# Mutating an antibody Fv against COG1872

The target is COG1872, from a hydrothermal vent metagenome.

Target sequence: MQREKSSHSDSPTKNYLSPAPDKAGIYLKVILQPGASKEMIVGPYQGSLKVKVNSRPVEGAANKNLVALISKSMHVAKSSIVIKQGKTSRSKVLLIKGITMNEADKYIDAVIAKSNR

Starting heavy and light chains, each numbered sequentially: VH: EVQLQESGPSLVKPSQTLSLTCSVTGDSSKVERLSWIRKFPGNKLEYMGYIIYEGYTEYHPSLKSRISITRDTSKNQHYLQLSSVTTEDTATYYCANLTGNYWGEGTLVTVSA VL: DIVLTQSPATLSVTPGDSVSLSCRASQSIDDDLHWYQQKSHESPRLLIKYASTRESGIPSRFSGSGSGTDFTLSINSVETEDFGMYFCQQSDDEPLTFGGGTKLEIK

All structures and outcomes described here are computed predictions, not laboratory measurements.

## 1. Heavy Tyr56Val

The predicted effect of heavy Tyr56Val on binding, judged against the starting design, is a large reduction. The tyrosine, in CDR-H2, lies against target Lys23, Ala24 and Lys97, and the valine variant cannot be placed on the target with confidence. A broad ring can cover an alanine and the hydrocarbon stems of lysines, a surface that short, branched valine probably fails to reach.

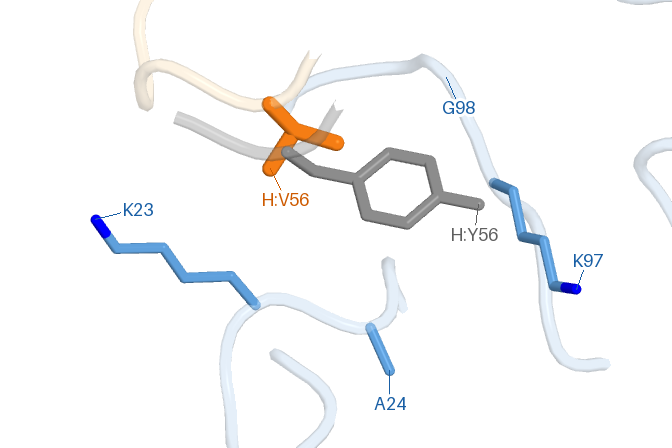
Heavy Tyr56Val beside target Lys23, Ala24, Lys97 and Gly98, with the old side chain gray, the new one orange and target residues blue. In every panel, a dashed line is a polar contact in that particular model; the text goes by what most predictions agree on, which may be fewer bonds.

## 2. Light Ser91Asp

Against the starting design, light Ser91Asp likely loses heavily on binding. This CDR-L3 serine only grazes target Ala77, yet its replacement leaves no reliable model of the complex. So light a contact cannot explain the loss. One possibility is that a carboxylate here gives up water without finding a compensating positive charge.

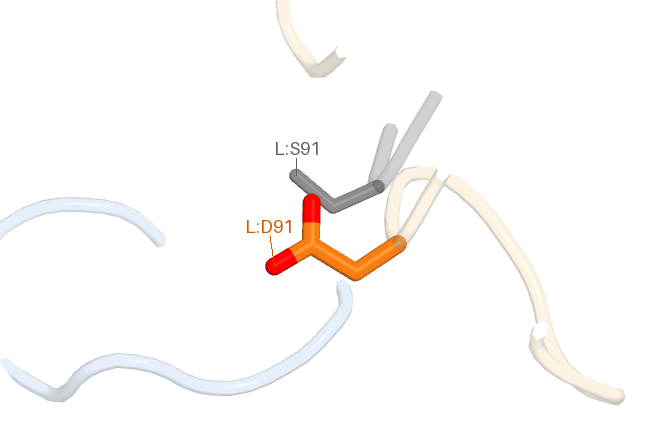
Light Ser91Asp, with no target residue near enough to be drawn.

## 3. Heavy Glu54Ser/light Asp30His

If heavy Glu54Ser/light Asp30His is engineered into this binder, the target is expected to find it a much looser partner. Heavy Glu54 in CDR-H2 rests on target Thr100, while light Asp30 in CDR-L1 forms a salt bridge with target Lys78. Serine has less reach than glutamate, and histidine lacks the negative charge that attracts lysine. The variant's binding mode is uncertain, and either mutation could be responsible.

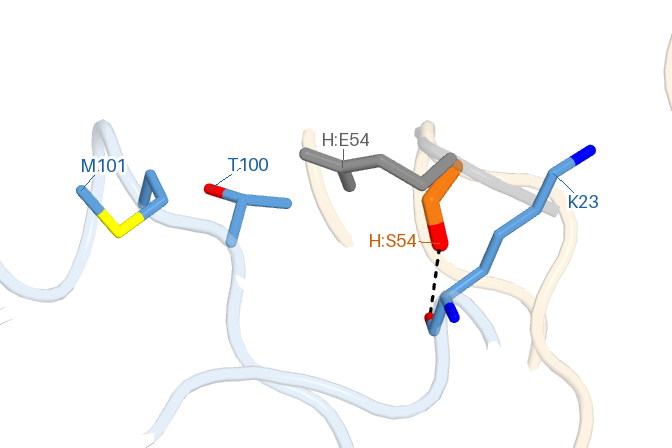
Heavy Glu54Ser near target Lys23, Thr100 and Met101.

## 4. Heavy Ser29Pro

Heavy Ser29Pro is predicted to stabilize binding relative to the starting design. Neither residue makes a lasting contact with the target, so direct interactions do not explain the gain. Proline restricts backbone rotation and may steady CDR-H1, whose Glu32 and Arg33 do engage the target. This variant becomes the current lead.

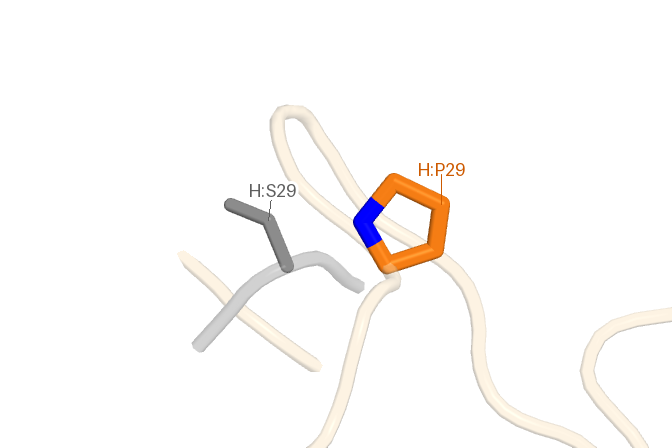
Heavy Ser29Pro, with the old binder superimposed on the new pose and no target residue close enough to show.

## 5. Heavy Tyr56Phe

The heavy Tyr56Phe variant's modelled grip on the target is tighter than the current lead's. In the proline-bearing lead, the tyrosine sits on target Ala24 and Gly98. Phenylalanine instead covers target Lys23, Ala24 and Lys97, and nearby heavy Glu58 regains a salt bridge to that Lys97, seen also in the starting design. The ring appears to be the essential feature, and the hydroxyl dispensable. The mutation is carried forward.

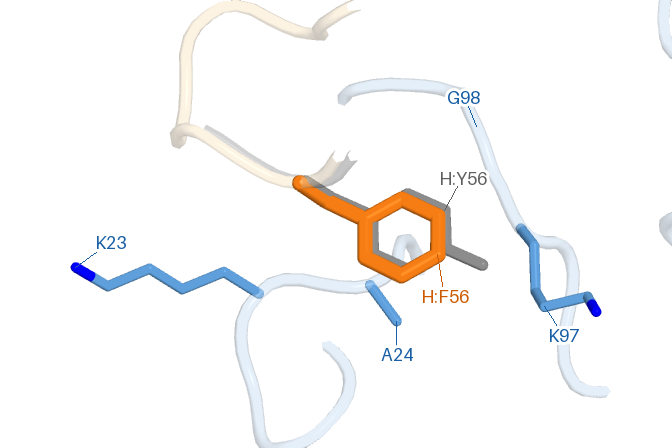
Heavy Tyr56Phe among target Lys23, Ala24, Lys97 and Gly98.

## 6. Light Glu94Trp

Were the current lead to take on light Glu94Trp, the predicted result would be essentially no change in binding. This CDR-L3 position hydrogen-bonds to target Ser79 through its backbone, which tryptophan does equally, and that may explain the tolerance. Elsewhere, heavy Arg33 gains hydrogen bonds to the backbone of target Met74 and His75 and leans on target Glu103, while heavy Glu58 loses its salt bridge. The lead keeps its glutamate.

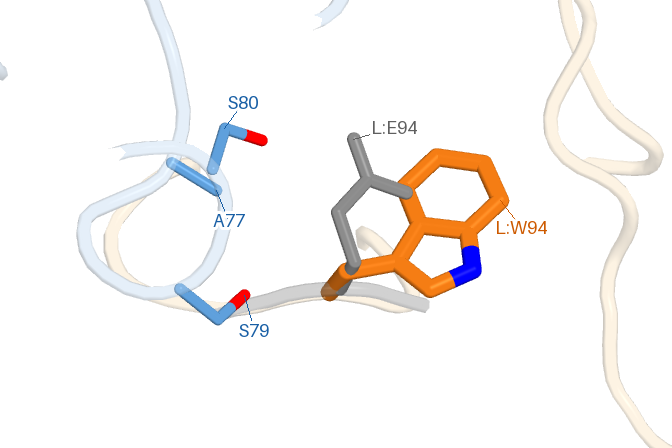
Light Glu94Trp next to target Ala77, Ser79 and Ser80.

## 7. Light Ser91Gly/Asp93Ser

The computed effect of light Ser91Gly/Asp93Ser on binding, judged against the current lead, is an improvement. Light position 91 brushes target Val76 and Ala77 both before and after. Light Asp93 gives up a hydrogen bond to target Ser79, and the new serine only skims that residue and Ala77.

The contacts therefore offer no explanation. Glycine may let CDR-L3 settle differently, or removing a charge may ease repulsion within this acidic loop, but the pair cannot be separated here. Both mutations enter the lead.

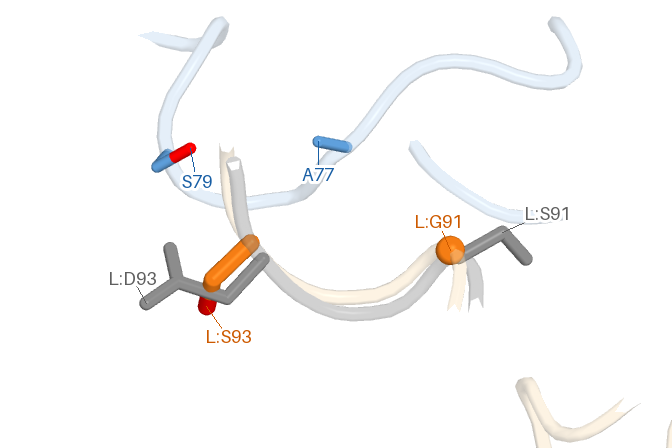
Light Ser91Gly/Asp93Ser beside target Ala77 and Ser79.

## 8. Heavy Phe56Asp

Against the current lead, heavy Phe56Asp likely loses on binding by a wide margin. The ring's packing against target Ala24 and Lys97 gives way to a salt bridge with Lys97, while heavy Glu58 loses its own bridge to that lysine. The aspartate thus seems merely to take over an existing ion pair at the cost of nonpolar cover. A nearby lysine is not sufficient reason to introduce an acid. The phenylalanine stays.

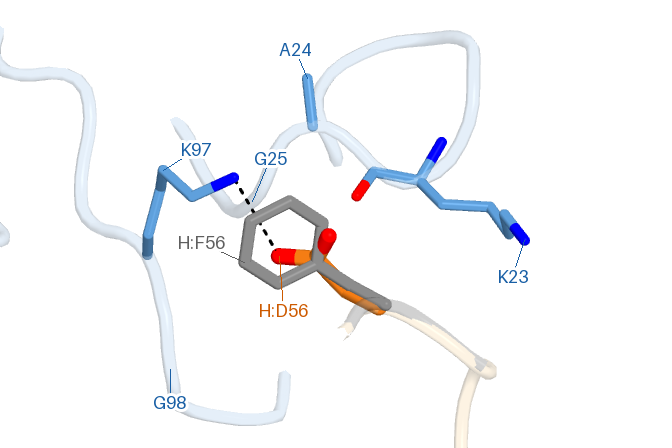
Heavy Phe56Asp with target Lys23, Ala24, Gly25, Lys97 and Gly98.

## 9. Heavy Ile52Asn/Tyr53Phe

With heavy Ile52Asn/Tyr53Phe engineered into the current lead, the target is predicted to find it a looser partner. Heavy Ile52 in CDR-H2 packs against target Gly98 and Thr100. Asparagine keeps the threonine contact and hydrogen-bonds to the glycine backbone, while either ring at heavy position 53 hardly reaches the threonine.

Around them, heavy Phe56 shifts from target Lys97 to Gly98, and heavy Glu32 loses its packing on target Thr100 and Asn102. The new hydrogen bond apparently does not repay the disturbed fit, though neither mutation is tested alone. Both are dropped.

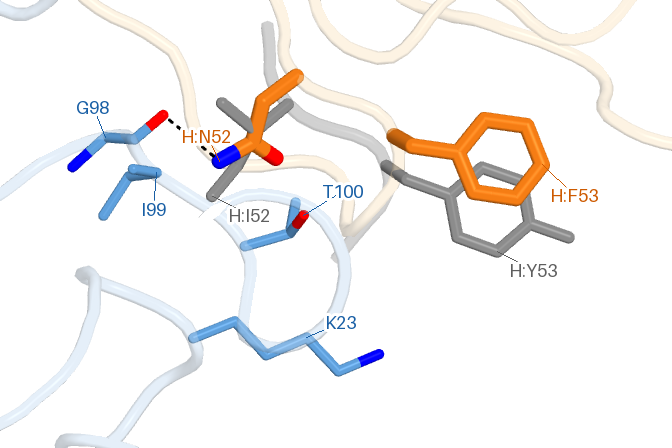
Heavy Ile52Asn/Tyr53Phe near target Lys23, Gly98, Ile99 and Thr100.

## 10. Heavy Tyr50Gln

Heavy Tyr50Gln is predicted to be strongly destabilizing for binding relative to the current lead. This CDR-H2 tyrosine lies against target Gly98, and with glutamine no dependable pose emerges. Because glycine has no side chain, it exposes a stretch of backbone that a flat ring can approach closely. Flexible, polar glutamine is probably a poor substitute.

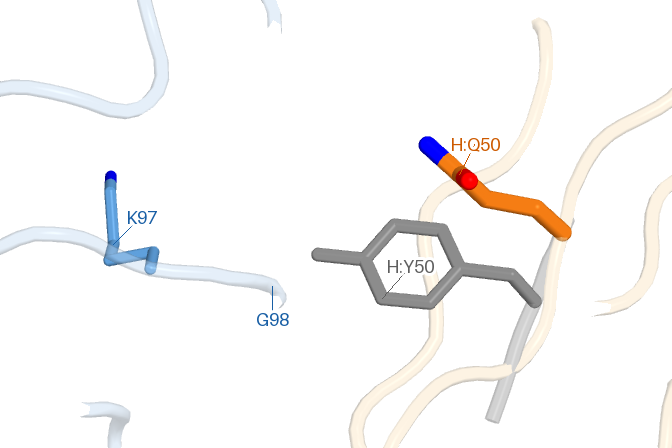
Heavy Tyr50Gln facing target Lys97 and Gly98.

## 11. Light Gly91Gln

The light Gly91Gln variant's predicted grip is about as tight as the current lead's. Where glycine grazes target Val76 and Ala77, glutamine donates a hydrogen bond to the backbone of target His75, and light Asp32 picks up a salt bridge with target Lys78. These additions bring no net gain, so glycine is retained. The position evidently has room for a larger side chain, which suggests that charge, more than bulk, troubled the earlier aspartate.

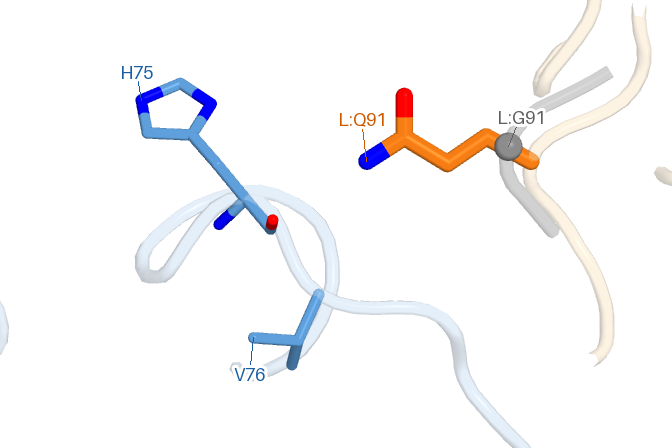
Light Gly91Gln beside target His75 and Val76.

## 12. Heavy Phe56Tyr

Were the current lead to revert through heavy Phe56Tyr, the expected result would be little change in binding. The ring stays on target Ala24 but moves from Lys97 to Gly98, and the salt bridge between heavy Glu58 and target Lys97 disappears. Since the opposite exchange helped in variant 5, phenylalanine's advantage seems modest or dependent on the surrounding sequence. Either aromatic serves, and the lead keeps phenylalanine.

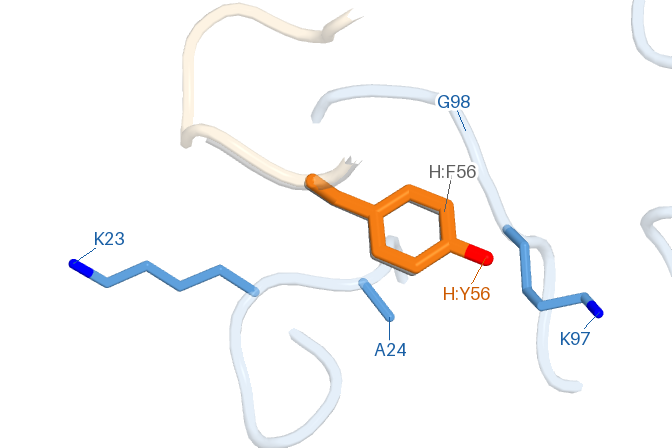
Heavy Phe56Tyr among target Lys23, Ala24, Lys97 and Gly98.

## 13. Heavy Phe56Tyr/light Gly91Asp

The modelled effect of heavy Phe56Tyr/light Gly91Asp on binding, judged against the current lead, is a large reduction. The tyrosine behaves as before, settling on target Ala24 and Gly98 while heavy Glu58 loses its bridge. The aspartate brushes target Val76, Ala77 and Lys78 without forming an ion pair. Light Asp32 gains a bridge to that lysine, but light Tyr50 no longer packs against target His75.

Because the tyrosine alone is neutral, the aspartate is the likely cause. As in variant 2, an unpaired negative charge seems ill suited to this largely nonpolar spot.

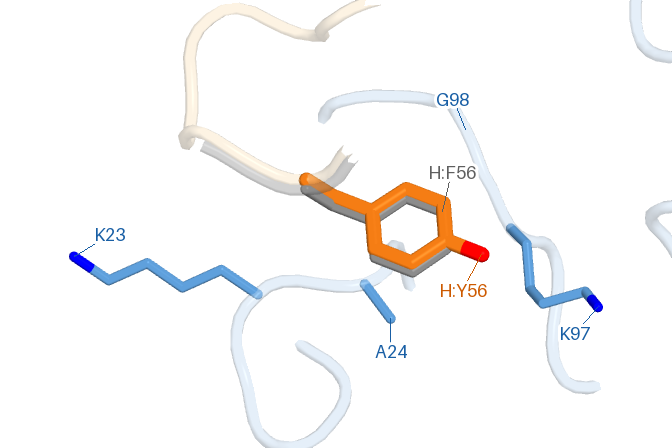
Heavy Phe56Tyr with target Lys23, Ala24, Lys97 and Gly98.

## 14. Light Asp30Trp/Asp92Lys

Against the current lead, light Asp30Trp/Asp92Lys is likely to lose badly on binding. The two aspartates, from CDR-L1 and CDR-L3, converge in salt bridges on target Lys78, and light Asp92 also shares a main-chain hydrogen bond with it. The variant yields no trustworthy complex. Removing both acids and placing a positive charge beside the lysine plausibly turns attraction into repulsion, although each mutation's share is unknown.

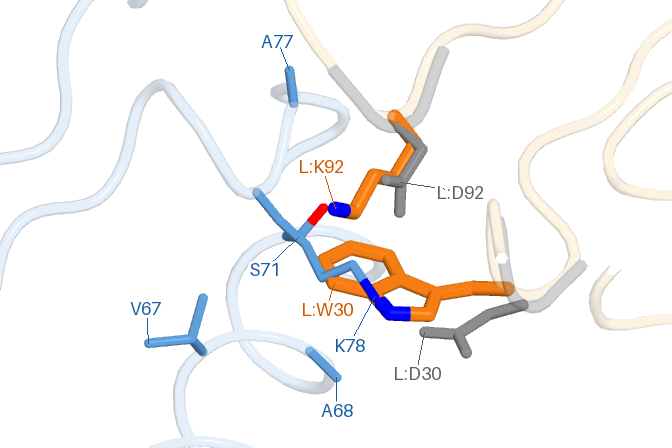
Light Asp30Trp/Asp92Lys, superimposed on the earlier design's pose, near target Ala68, Ser71, Ala77 and Lys78.

## 15. Heavy Tyr50Gly

If heavy Tyr50Gly is built into the current lead, the target is predicted to find it a far looser partner. The ring that covers target Gly98 is removed outright, and the complex can no longer be modelled confidently. Together with the glutamine result, this suggests that the site needs the tyrosine's broad surface, which may also support neighboring binder side chains.

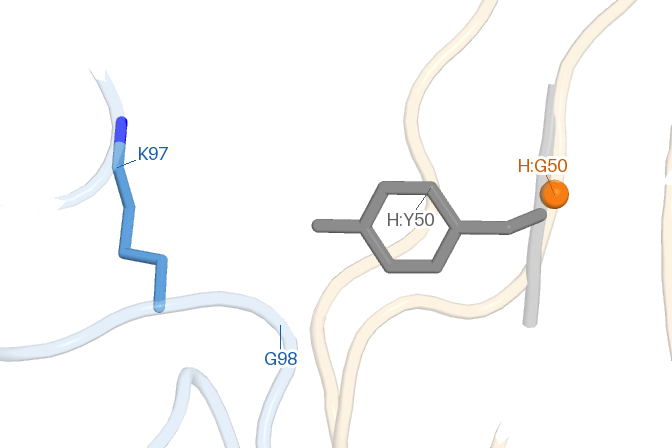
Heavy Tyr50Gly, overlaid on the earlier design's pose, opposite target Lys97 and Gly98.

## 16. Heavy Arg33Ser

For heavy Arg33Ser, the computed verdict against the current lead is a severe destabilization of binding. The arginine reaches from CDR-H1 to hydrogen-bond with the backbone of target Gly98, whereas the serine variant has no well-defined pose. A long side chain tipped with hydrogen-bond donors suits an exposed backbone carbonyl, and serine is presumably too short to span the gap.

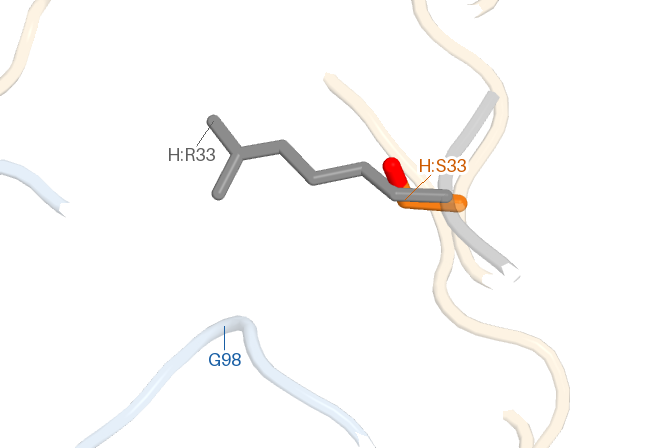
Heavy Arg33Ser, placed on the earlier design's pose, with target Gly98.

## 17. Heavy Tyr53His

The heavy Tyr53His variant's expected grip is no tighter or looser than the current lead's. Both rings make only glancing contact with target Thr100, so this CDR-H2 position appears peripheral. Its tolerance hints, without proving, that heavy Ile52Asn was the costlier half of variant 9. The lead retains tyrosine.

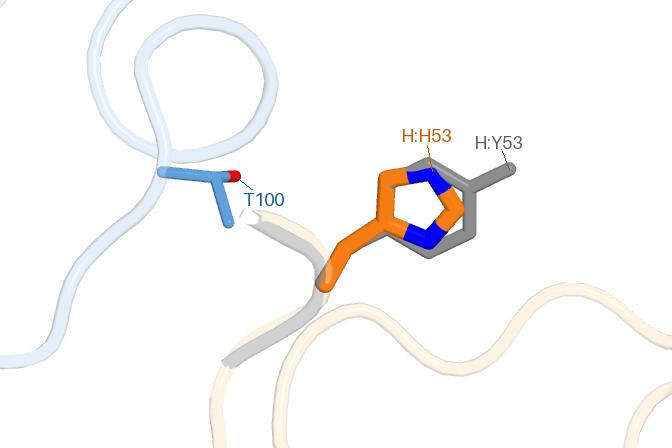
Heavy Tyr53His beside target Thr100.

## 18. Light Tyr50Ile/Ser93Lys

Were the current lead to take on light Tyr50Ile/Ser93Lys, the predicted result would be a major loss of binding. Light Tyr50 in CDR-L2 lies against target Lys72 and His75 and hydrogen-bonds to the histidine, while light Ser93 just skims target Ala77 and Ser79. The variant cannot be positioned reliably. Isoleucine offers neither ring nor hydroxyl, and the added lysine brings positive charge toward a lysine-rich surface, so either could contribute. Neither is kept.

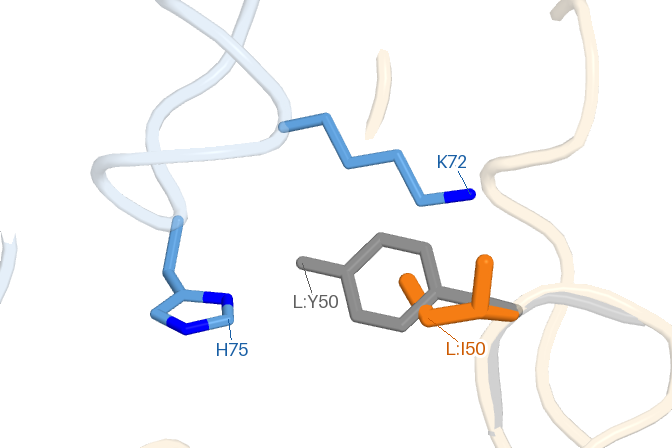
Light Tyr50Ile, superimposed on the earlier design's pose, beside target Lys72 and His75.

## The resulting design

The best design overall is variant 7, which carries heavy Ser29Pro/Tyr56Phe and light Ser91Gly/Asp93Ser. It is predicted to bind far better than the starting design, and its interface is modelled with confidence.

Final sequences: VH: EVQLQESGPSLVKPSQTLSLTCSVTGDSPKVERLSWIRKFPGNKLEYMGYIIYEGFTEYHPSLKSRISITRDTSKNQHYLQLSSVTTEDTATYYCANLTGNYWGEGTLVTVSA VL: DIVLTQSPATLSVTPGDSVSLSCRASQSIDDDLHWYQQKSHESPRLLIKYASTRESGIPSRFSGSGSGTDFTLSINSVETEDFGMYFCQQGDSEPLTFGGGTKLEIK

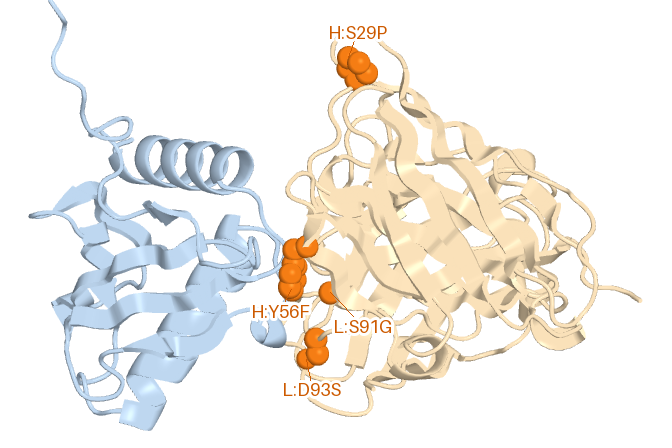
The whole final complex, with the target pale blue, the binder pale orange and side chains that differ from the start as orange spheres.

## What the target wants from a binder

Around the target's Lys97 strand and its Ala24 and Gly98 loops, the predictions favor aromatic cover and a long hydrogen-bond donor: tyrosine at heavy 50, phenylalanine or tyrosine at heavy 56, and arginine at heavy 33. Heavy Ile52 and Glu54 pack against target Thr100, and heavy Glu32 hydrogen-bonds to target Thr100 and Asn102. The bridge from heavy Glu58 to target Lys97 appears expendable.

On the helical side, they favor acids at light 30 and 92 facing target Lys78, and light Tyr50 against target Lys72 and His75, although this evidence comes from paired mutations. Light Asp31 also bridges to target Lys72 but is untested. Away from the main contacts, heavy Pro29 is favored, as is light Gly91 together with Ser93, while heavy 53 and light 94 accept some variation.

The predictions argue against aspartate at light 91, against replacing the rings at heavy 50 and 56 with small or polar side chains, and against shortening heavy Arg33 or stripping the acids around target Lys78. An added hydrogen bond or salt bridge is no assurance of better predicted binding, especially when it displaces close packing.